Engineer: The target is the probable GTP-binding protein EngB from Haloquadratum walsbyi.

Target sequence: MSETRPDCDEVVLLGRSNVGKSTLMRELTGHTGFTTGRKPGVTRSPNHYDWASESFMFTDLPGFGFMSGVESSQREQIKTDIVRYIESNAESILAAVLVVDGKSAVEIIDRHSGPDEIPHDIELFSFLWELDLPTVVAVNKIDKVENKDNQLDDLCDRLGLYPPWQQWQDTIAPISAKRGSIEPLEEALQAIFSDQRRDDLLKFVT

Starting nanobody: DVQLVESGGGLVQPGGSLRLSCAASESLSSFHPMAWYRQGPGEQRELVAVILIGDKTNYADSVKGRFTISRDNAKNMVYLLMSNLRPEDTAVYYCNRGGRDPWGQGTQVTVSS

Structure prediction before any mutation:
């Protein structure tokens, strides 16, 4: 039995807590008197920002890794809920945006890359890949990175994308949401929408 | 797991042409990057060509203008058309989704007079 499809197609955003996902959501939705989520720092369920006339929404999924350095079953439950949401809605998800912190992502990945451990960023990227969803890795806070090309190449390597990073421009989008510099993400989403013959949605990513 | 099987390699004289094929065991969406890599004797594996969403392509400088990557998603196929082949193009050629493990057996291309 196929999963129930929502009436609304979506772009989902996911990422660790504190990668700037809330700031990016505000840039994507236009800032107009609208705040993301319910309360700052406590997002436990998806937040939908929808446009009923276009049957389209951005979905802000809960941040994983909420309390860095403190293990809890709650963190694993959030990851499980993210996976279930994406699996249940795969047919209506036009793209997934995995937000990472450009300054710290490689270090965090390496810290959690033991023999018995797969970093959540790598695990979720691989999950999206195997689910055959269009995926963009939004490398946020790129303005705080001194050697951008090296850092992006290192990230590509950890994601299993053969460097140099510039060959993967539709997958790797360096941005600075705080500074409003999100053009690489917008361009990647535009390519995805056009490929899916959804040029009607380009207005949401320009 | 998607299985990718390369074929179409062989022995060819300098200046000749070959078309490599990569058959996927499952349907591949157009948004997944697909690529050809090669590994020559005693060398590291290097990227040769990549095809991205919207069929945008990039090529290694050493093959630009001579090689063309393409795909046919309806047939689950990726191709590499190699023209004006040179002895330095001799290598095992691999098709892969984004350079991720596991890799297939590859197909040998040998360019010699």
């Amino acid at each position: 039995m196929s999963e129930t499809r929502p009436d609304c197609d979506e772009v989902v955003l996911l990422g660790r807590s504190n990668v700037g996902k809330s700031t990016l959501m505000r840039e994507l939705t236009g800032h107009t008197g609208f705040t993301t989520g319910r309360k700052p720092g406590v997002t436990r369920s998806p937040n939908h920002y929808d446009w009923a006339s276009e049957s389209f929404m951005f979905t802000d999924l809960p941040g994983f890794g909420f309390m860095s350095g403190v293990e809890s079953s709650q963190r694993e439950q959030i990851k499980t809920d993210i996976v279930r949401y994406i699996e249940s809605n795969a047919e209506s998800i036009l793209a997934a945006v995995l937000v990472v912190d450009g300054k710290s992502a490689v270090e965090i990945i390496d810290r959690h890359s033991g023999p018995d451990e797969i970093p959540h960023d790598i695990e979720l990227f691989s999950f999206l890949w195997e689910l055959d969803l269009p995926t963009v890795v939004a490398v946020n806070k790129i303005d705080k990175v001194e050697n951008k090309d090296n850092q992006l190449d290192d990230l590509c390597d950890r994601l299993g994308l053969y460097p140099p990073w510039q060959q993967w421009q539709d997958t790797i989008a360096p941005i600075s949401a705080k500074r409003g510099s999100i053009e690489p993400l917008e361009e990647a989403l535009q390519a995805i929408f056009s490929d899916q013959r959804r040029d009607d949605l380009l207005k949401f990513v320009t | 797991d998607v299985q990718l099987v390369e074929s179409g390699g062989g022995l060819v004289q300098p200046g000749g042409s070959l078309r490599l094929s990569c058959a996927a065991s499952e349907s591949l969406s157009s948004f997944h990057p697909m690529a050809w890599y090669r590994q020559g004797p005693g060398e590291q594996r290097e990227l040769v060509a990549v095809i991205l969403i919207g069929d945008k392509t990039n090529y290694a400088d050493s093959v630009k203008g001579r090689f063309t990557i393409s795909r046919d998603n309806a047939k689950n196929m990726v191709y590499l058309l190699m023209s004006n082949l040179r002895p330095e193009d001799t290598a095992v050629y691999y098709c892969n989704r984004g350079g991720r493990d596991p890799w297939g057996q590859g197909t040998q291309v040998t360019v010699s007079s």

Analyst: All structures and binding effects here are predicted by computation, not measured in a laboratory.

Engineer: Numbering sequentially along each chain, what does L52M in the nanobody's CDR2 do?

Analyst: Predicted binding is essentially unchanged, so the starting design remains the running best. Leucine only grazes the target's Q167, W168 and D170, and methionine grazes Q167 and D170. Neither hydrophobic side chain seems to contribute much.

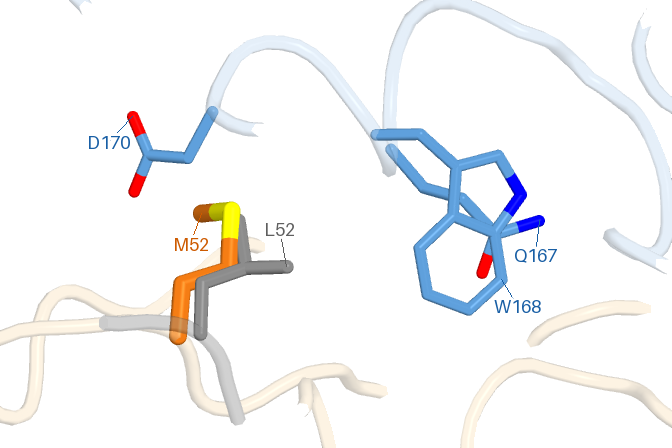
L52M beside target Q167, W168 and D170, with the old side chain gray, the new one orange and target residues blue. Here and below, any dashes link polar atoms that lie close in one sampled model; the text follows the consensus of the predictions, so the two can differ.

Engineer: What about L52I with G98Y in CDR3?

Analyst: Computed binding goes down sharply, and the variant cannot be placed reliably. G98 lies close to target W129, G160, L161, Y162 and W168, so a tyrosine ring may not fit, though L52I could also contribute.

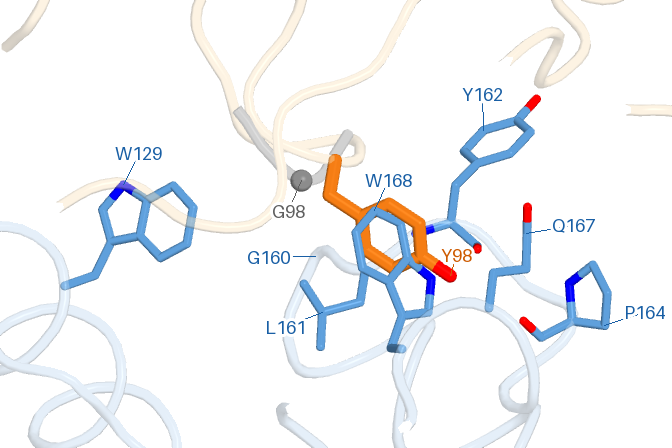
G98Y laid onto the earlier pose, near target W129, Y162 and W168.

Engineer: And S29G/R97L/R100E, across CDR1 and CDR3?

Analyst: A large predicted loss, with no dependable binding geometry. S29 has little contact, but R97 forms a salt bridge with target D132, while R100 rests against F125, W129 and G160 and hydrogen-bonds to S126 and the L159 backbone. Replacing both arginines plausibly hurts on this acidic target, but no substitution is isolated.

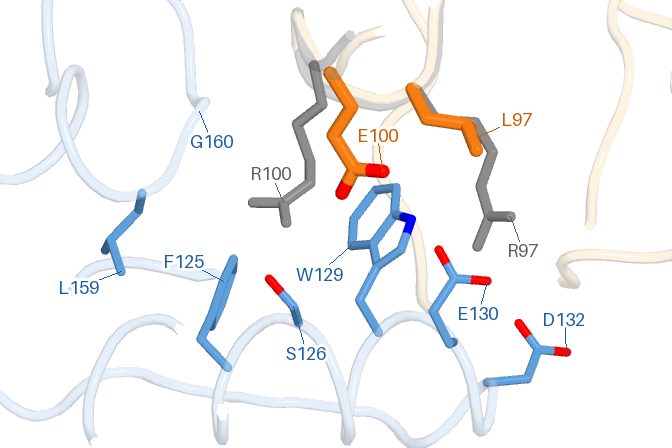
R97L and R100E laid onto the earlier pose, near target F125, W129 and D132.

Engineer: How does S29F fare alone?

Analyst: Predicted binding is weaker, and the placement is uncertain. Serine just brushes target D132, whose carboxylate may be a poor neighbor for a bulky, nonpolar ring.

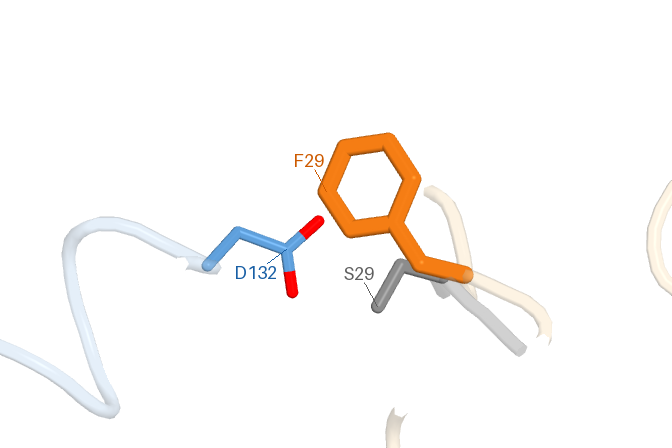
S29F laid onto the earlier pose, beside target D132.

Engineer: What happens with H32N, also in CDR1?

Analyst: It is predicted to diminish binding, and no clear pose emerges. Histidine lies against target W129 and D132 and hydrogen-bonds to the latter. Asparagine can also hydrogen-bond, but probably offers those residues too little surface.

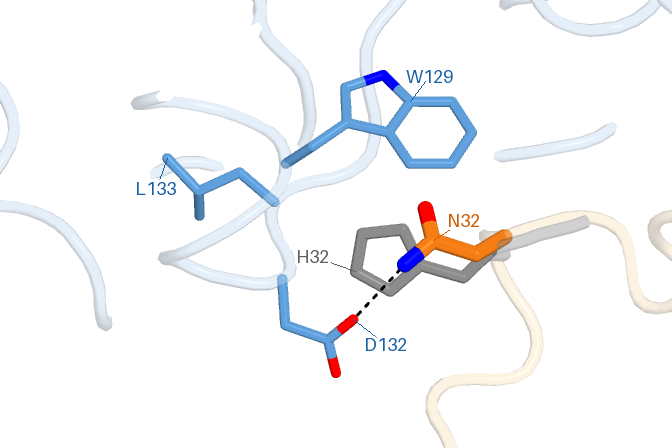
H32N with target W129, D132 and L133.

Engineer: And its neighbor, with F31L?

Analyst: Computed binding goes down, leaving the pose in doubt. Phenylalanine covers target D132, L133 and P134. Leucine stays hydrophobic, so the broad, flat ring may be what suits this loop.

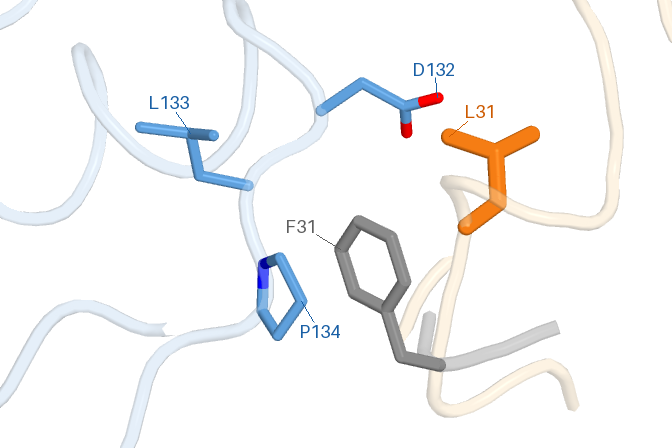
F31L laid onto the earlier pose, near target D132, L133 and P134.

Engineer: What does G54L/R100I do, in CDR2 and CDR3?

Analyst: Predicted binding is stronger, and this becomes the running best. Glycine scarcely reaches target D195, whereas leucine settles against A191, S194 and D195. I100 gives up arginine's hydrogen bonds and F125 contact but lies against target W129, G160 and L161. Added packing at 54 could explain the gain, though the substitutions come together.

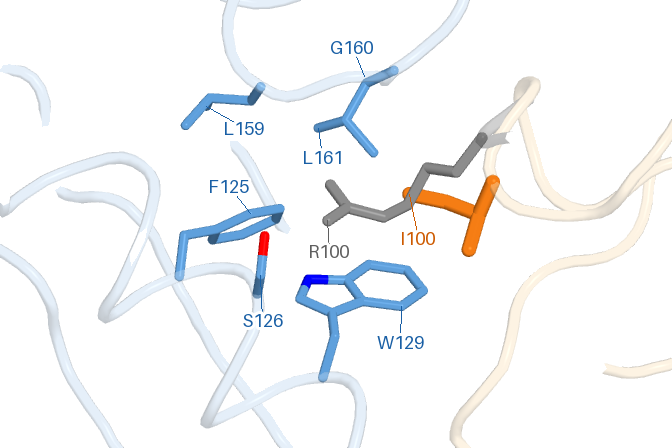
R100I with target F125, S126, W129, L159, G160 and L161.

Engineer: From there, what about H32N/I100R?

Analyst: That is a predicted loss. N32 still touches target W129 and hydrogen-bonds to D132, but no longer presses against D132. R100 regains the bond to the target's L159 backbone while losing L161. H32N is the likelier cause, given its earlier result alone.

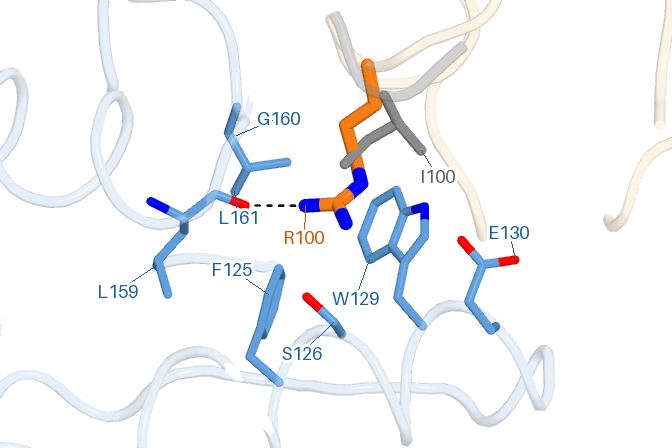
I100R with target W129, L159, G160 and L161.

Engineer: And P33L/V50Q/L54N, in CDR1 and CDR2?

Analyst: Computed binding drops steeply, with no trustworthy pose. In the running best, P33 sits against target W129 and W168, V50 against Q167, and L54 against A191, S194 and D195. Enlarging the first and making the others polar could each disturb the fit.

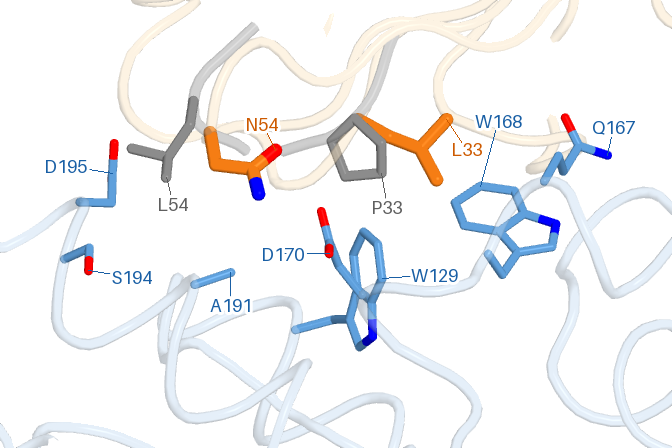
P33L and L54N laid onto the earlier pose, near target W129, W168, A191 and D195.

Engineer: What does P33F do by itself?

Analyst: It is predicted to diminish binding greatly, and the nanobody finds no settled position. An aromatic ring might suit the target's W129 and W168 chemically, but it may lack room, and proline's restraint on the backbone is gone.

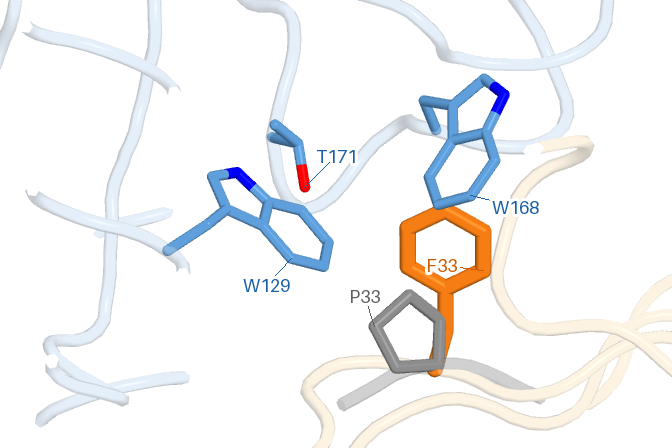
P33F laid onto the earlier pose, near target W129, W168 and T171.

Engineer: How about A35I/L54V/R97K, spanning the CDRs?

Analyst: Predicted binding is much weaker, and the geometry is unresolved. A35 only skims target Q167, and R97 now just skims W168. Isoleucine may crowd position 35, or valine may fall short of target A191, S194 and D195; the effects cannot be separated.

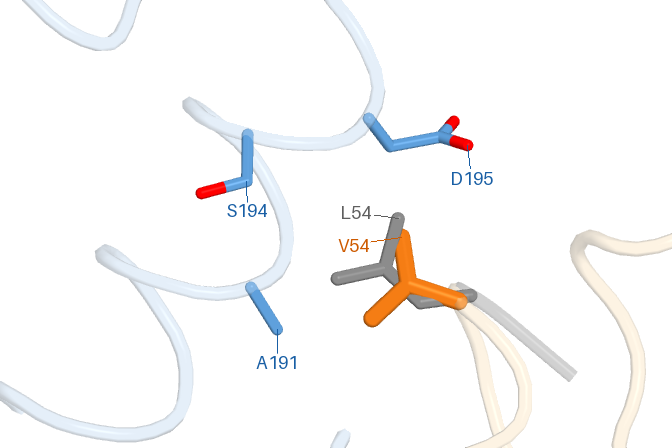
L54V with target A191, S194 and D195.

Engineer: And P33N?

Analyst: A large predicted loss, without a reliable pose. Since both a small polar residue and a large aromatic one fare badly, proline's compact, rigid ring seems to be what fits against target W129 and W168.

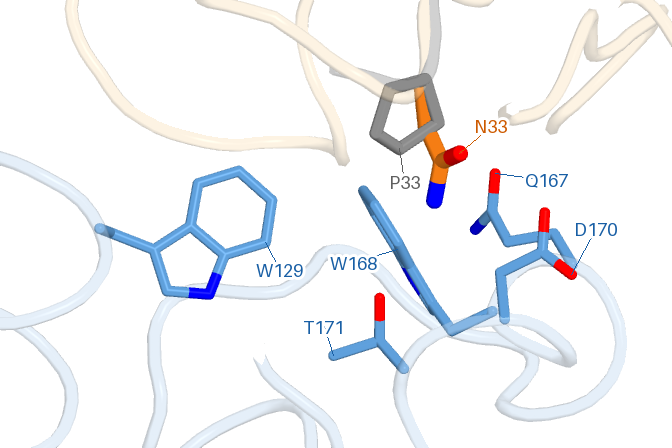
P33N laid onto the earlier pose, near target W129, W168 and D170.

Engineer: What comes of S29K/H32R/K56R, in CDR1 and CDR2?

Analyst: Computed binding goes up, making this the running best. K29 reaches target D132, where serine had no lasting contact. R32 stays against W129, adds a hydrogen bond to its backbone, and turns histidine's hydrogen bond with D132 into a salt bridge. R56 keeps lysine's salt bridge to target D170. Elsewhere, nanobody Y37 gains a hydrogen bond to target Q167, and I53 meets target I192. Positive charge around D132 plausibly helps, though the credit is shared.

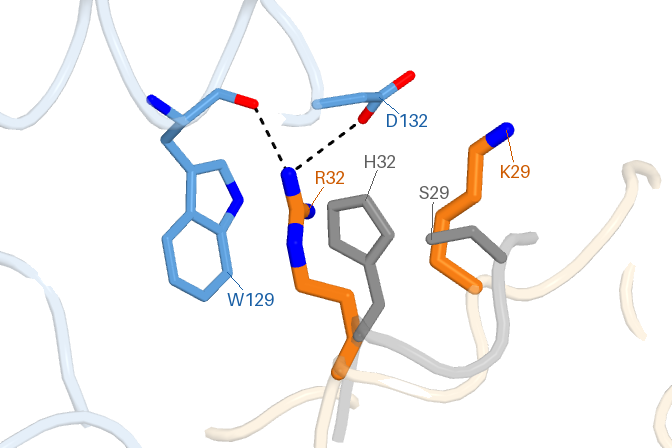
S29K and H32R with target W129 and D132.

Engineer: What does I100R do alone on this background?

Analyst: It is predicted to boost binding and joins the running best. Arginine keeps isoleucine's contacts with target W129 and L161, adds F125 and G160, and hydrogen-bonds to S126 and the L159 backbone. Its long stem and polar tip apparently both serve, outweighing nanobody D1 coming near the like-charged target E130. This suggests G54L drove the earlier gain, although the background differs.

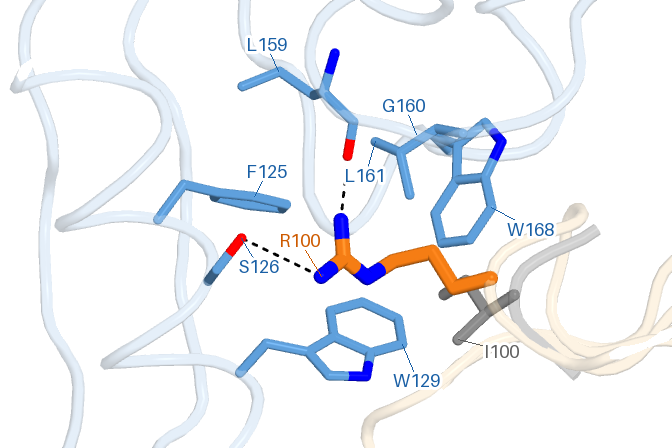
I100R with target F125, S126, W129, L159, G160 and L161.

Engineer: And R97K/G98E in CDR3?

Analyst: Predicted binding is weaker. Lysine loses arginine's light touch on target W129 and W168. E98 contacts and hydrogen-bonds to W129, but glycine's backbone bond to target Y162 disappears. Nanobody R100 also loses F125 and S126, while gaining a bond to the G160 backbone. The loop may be shifting at a cost that neither the new bonds nor relief of the D1 repulsion repays.

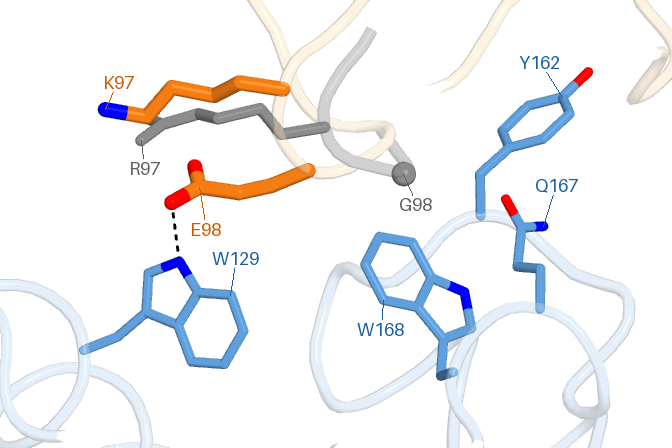
R97K and G98E with target W129, Y162, Q167 and W168.

Engineer: What about F31L/V50Q/G98I, across the CDRs?

Analyst: Computed binding goes far down, and no credible pose remains. F31L is already unfavorable alone. V50Q alters a contact with target Q167, and branched isoleucine may obstruct G98's backbone bond to target Y162, but their shares are unknown.

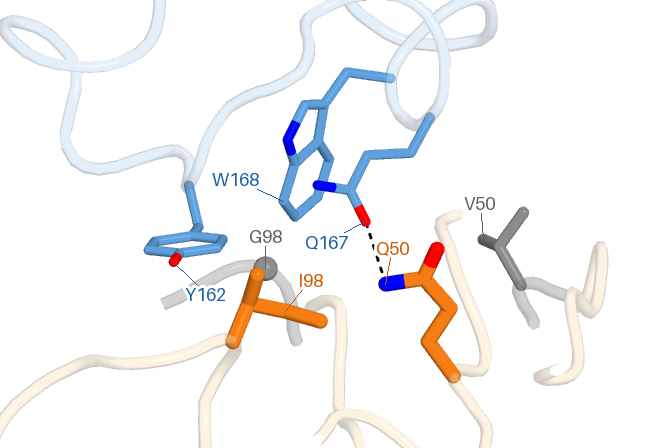
V50Q and G98I laid onto the earlier pose, near target Y162, Q167 and W168.

Engineer: How does S30H/L54Y fare, in CDR1 and CDR2?

Analyst: It brings a large predicted loss. H30 keeps serine's hydrogen bond to target D195 and adds surface contact, while nanobody L52 picks up target D170. Y54, however, retains only S194, losing A191 and D195. Tyrosine may be too bulky, though these contacts don't fully explain so steep a drop.

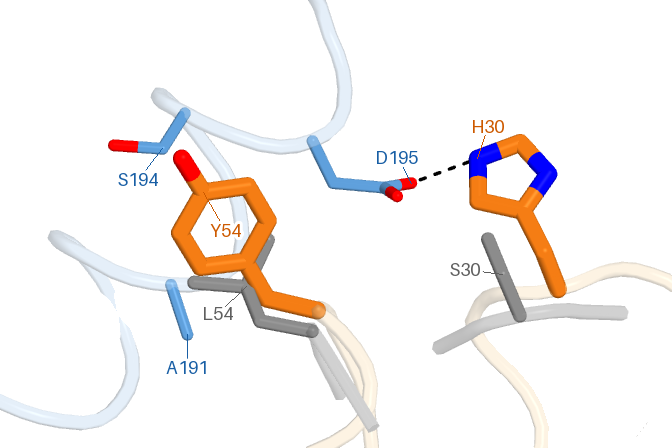
S30H and L54Y with target A191, S194 and D195.

Engineer: And L52R in CDR2?

Analyst: Predicted binding is stronger, and the substitution is kept. Leucine here leans on target Q169; arginine does too, but also lies against D170 and forms a salt bridge with it. Nanobody R56 loses its own bridge to D170, and I53 its backbone hydrogen bond there. Position 52 is probably better placed to meet that charge, which methionine cannot complement.

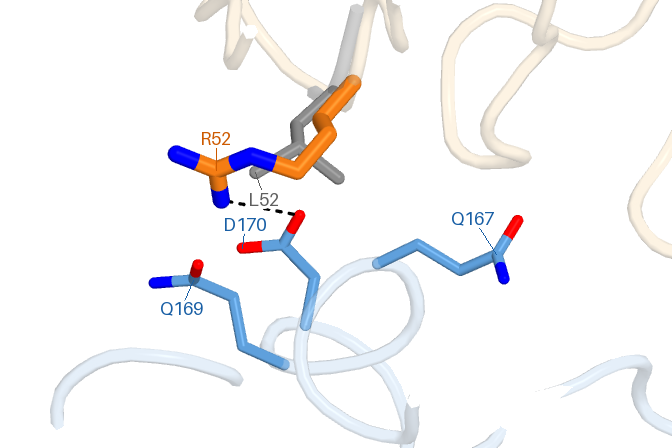
L52R with target Q167, Q169 and D170.

Engineer: Which design is best overall?

Analyst: That one, carrying S29K/H32R/L52R/G54L/K56R, with R100 restored. Its predicted binding is much stronger than the starting design's, and its modelled interface is confident.

Final nanobody: DVQLVESGGGLVQPGGSLRLSCAASESLKSFRPMAWYRQGPGEQRELVAVIRILDRTNYADSVKGRFTISRDNAKNMVYLLMSNLRPEDTAVYYCNRGGRDPWGQGTQVTVSS

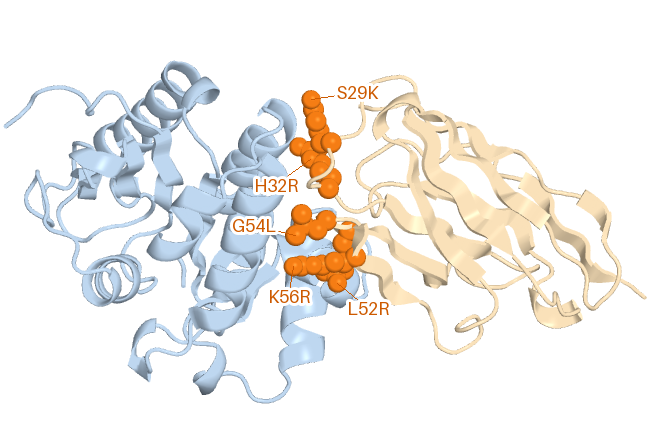
The final complex, with the target pale blue, the nanobody pale orange and side chains that differ from the start as orange spheres.

Engineer: What does this target want from a binder?

Analyst: The predictions favor long, positive side chains at its acidic residues: binder R32 and K29 at target D132, and R52 at D170. They also favor binder R100, lying along target F125 and W129 while bonding to the L159 backbone.

Elsewhere, shape seems to matter most. The predictions favor binder F31 over the target's D132 to P134 loop, P33 against W168, and aliphatic I53 and L54 on the helix bearing A191 and D195, where S30 adds a hydrogen bond. Binder G98 bonds to the backbone of target Y162, which framework Y37, R45 and W103 also engage.

They disfavor replacing binder P33, leucine at 31, asparagine at 32 and phenylalanine at 29. Side chains at 98 and alternatives to leucine at 54 also look risky, though that evidence comes only from combined substitutions.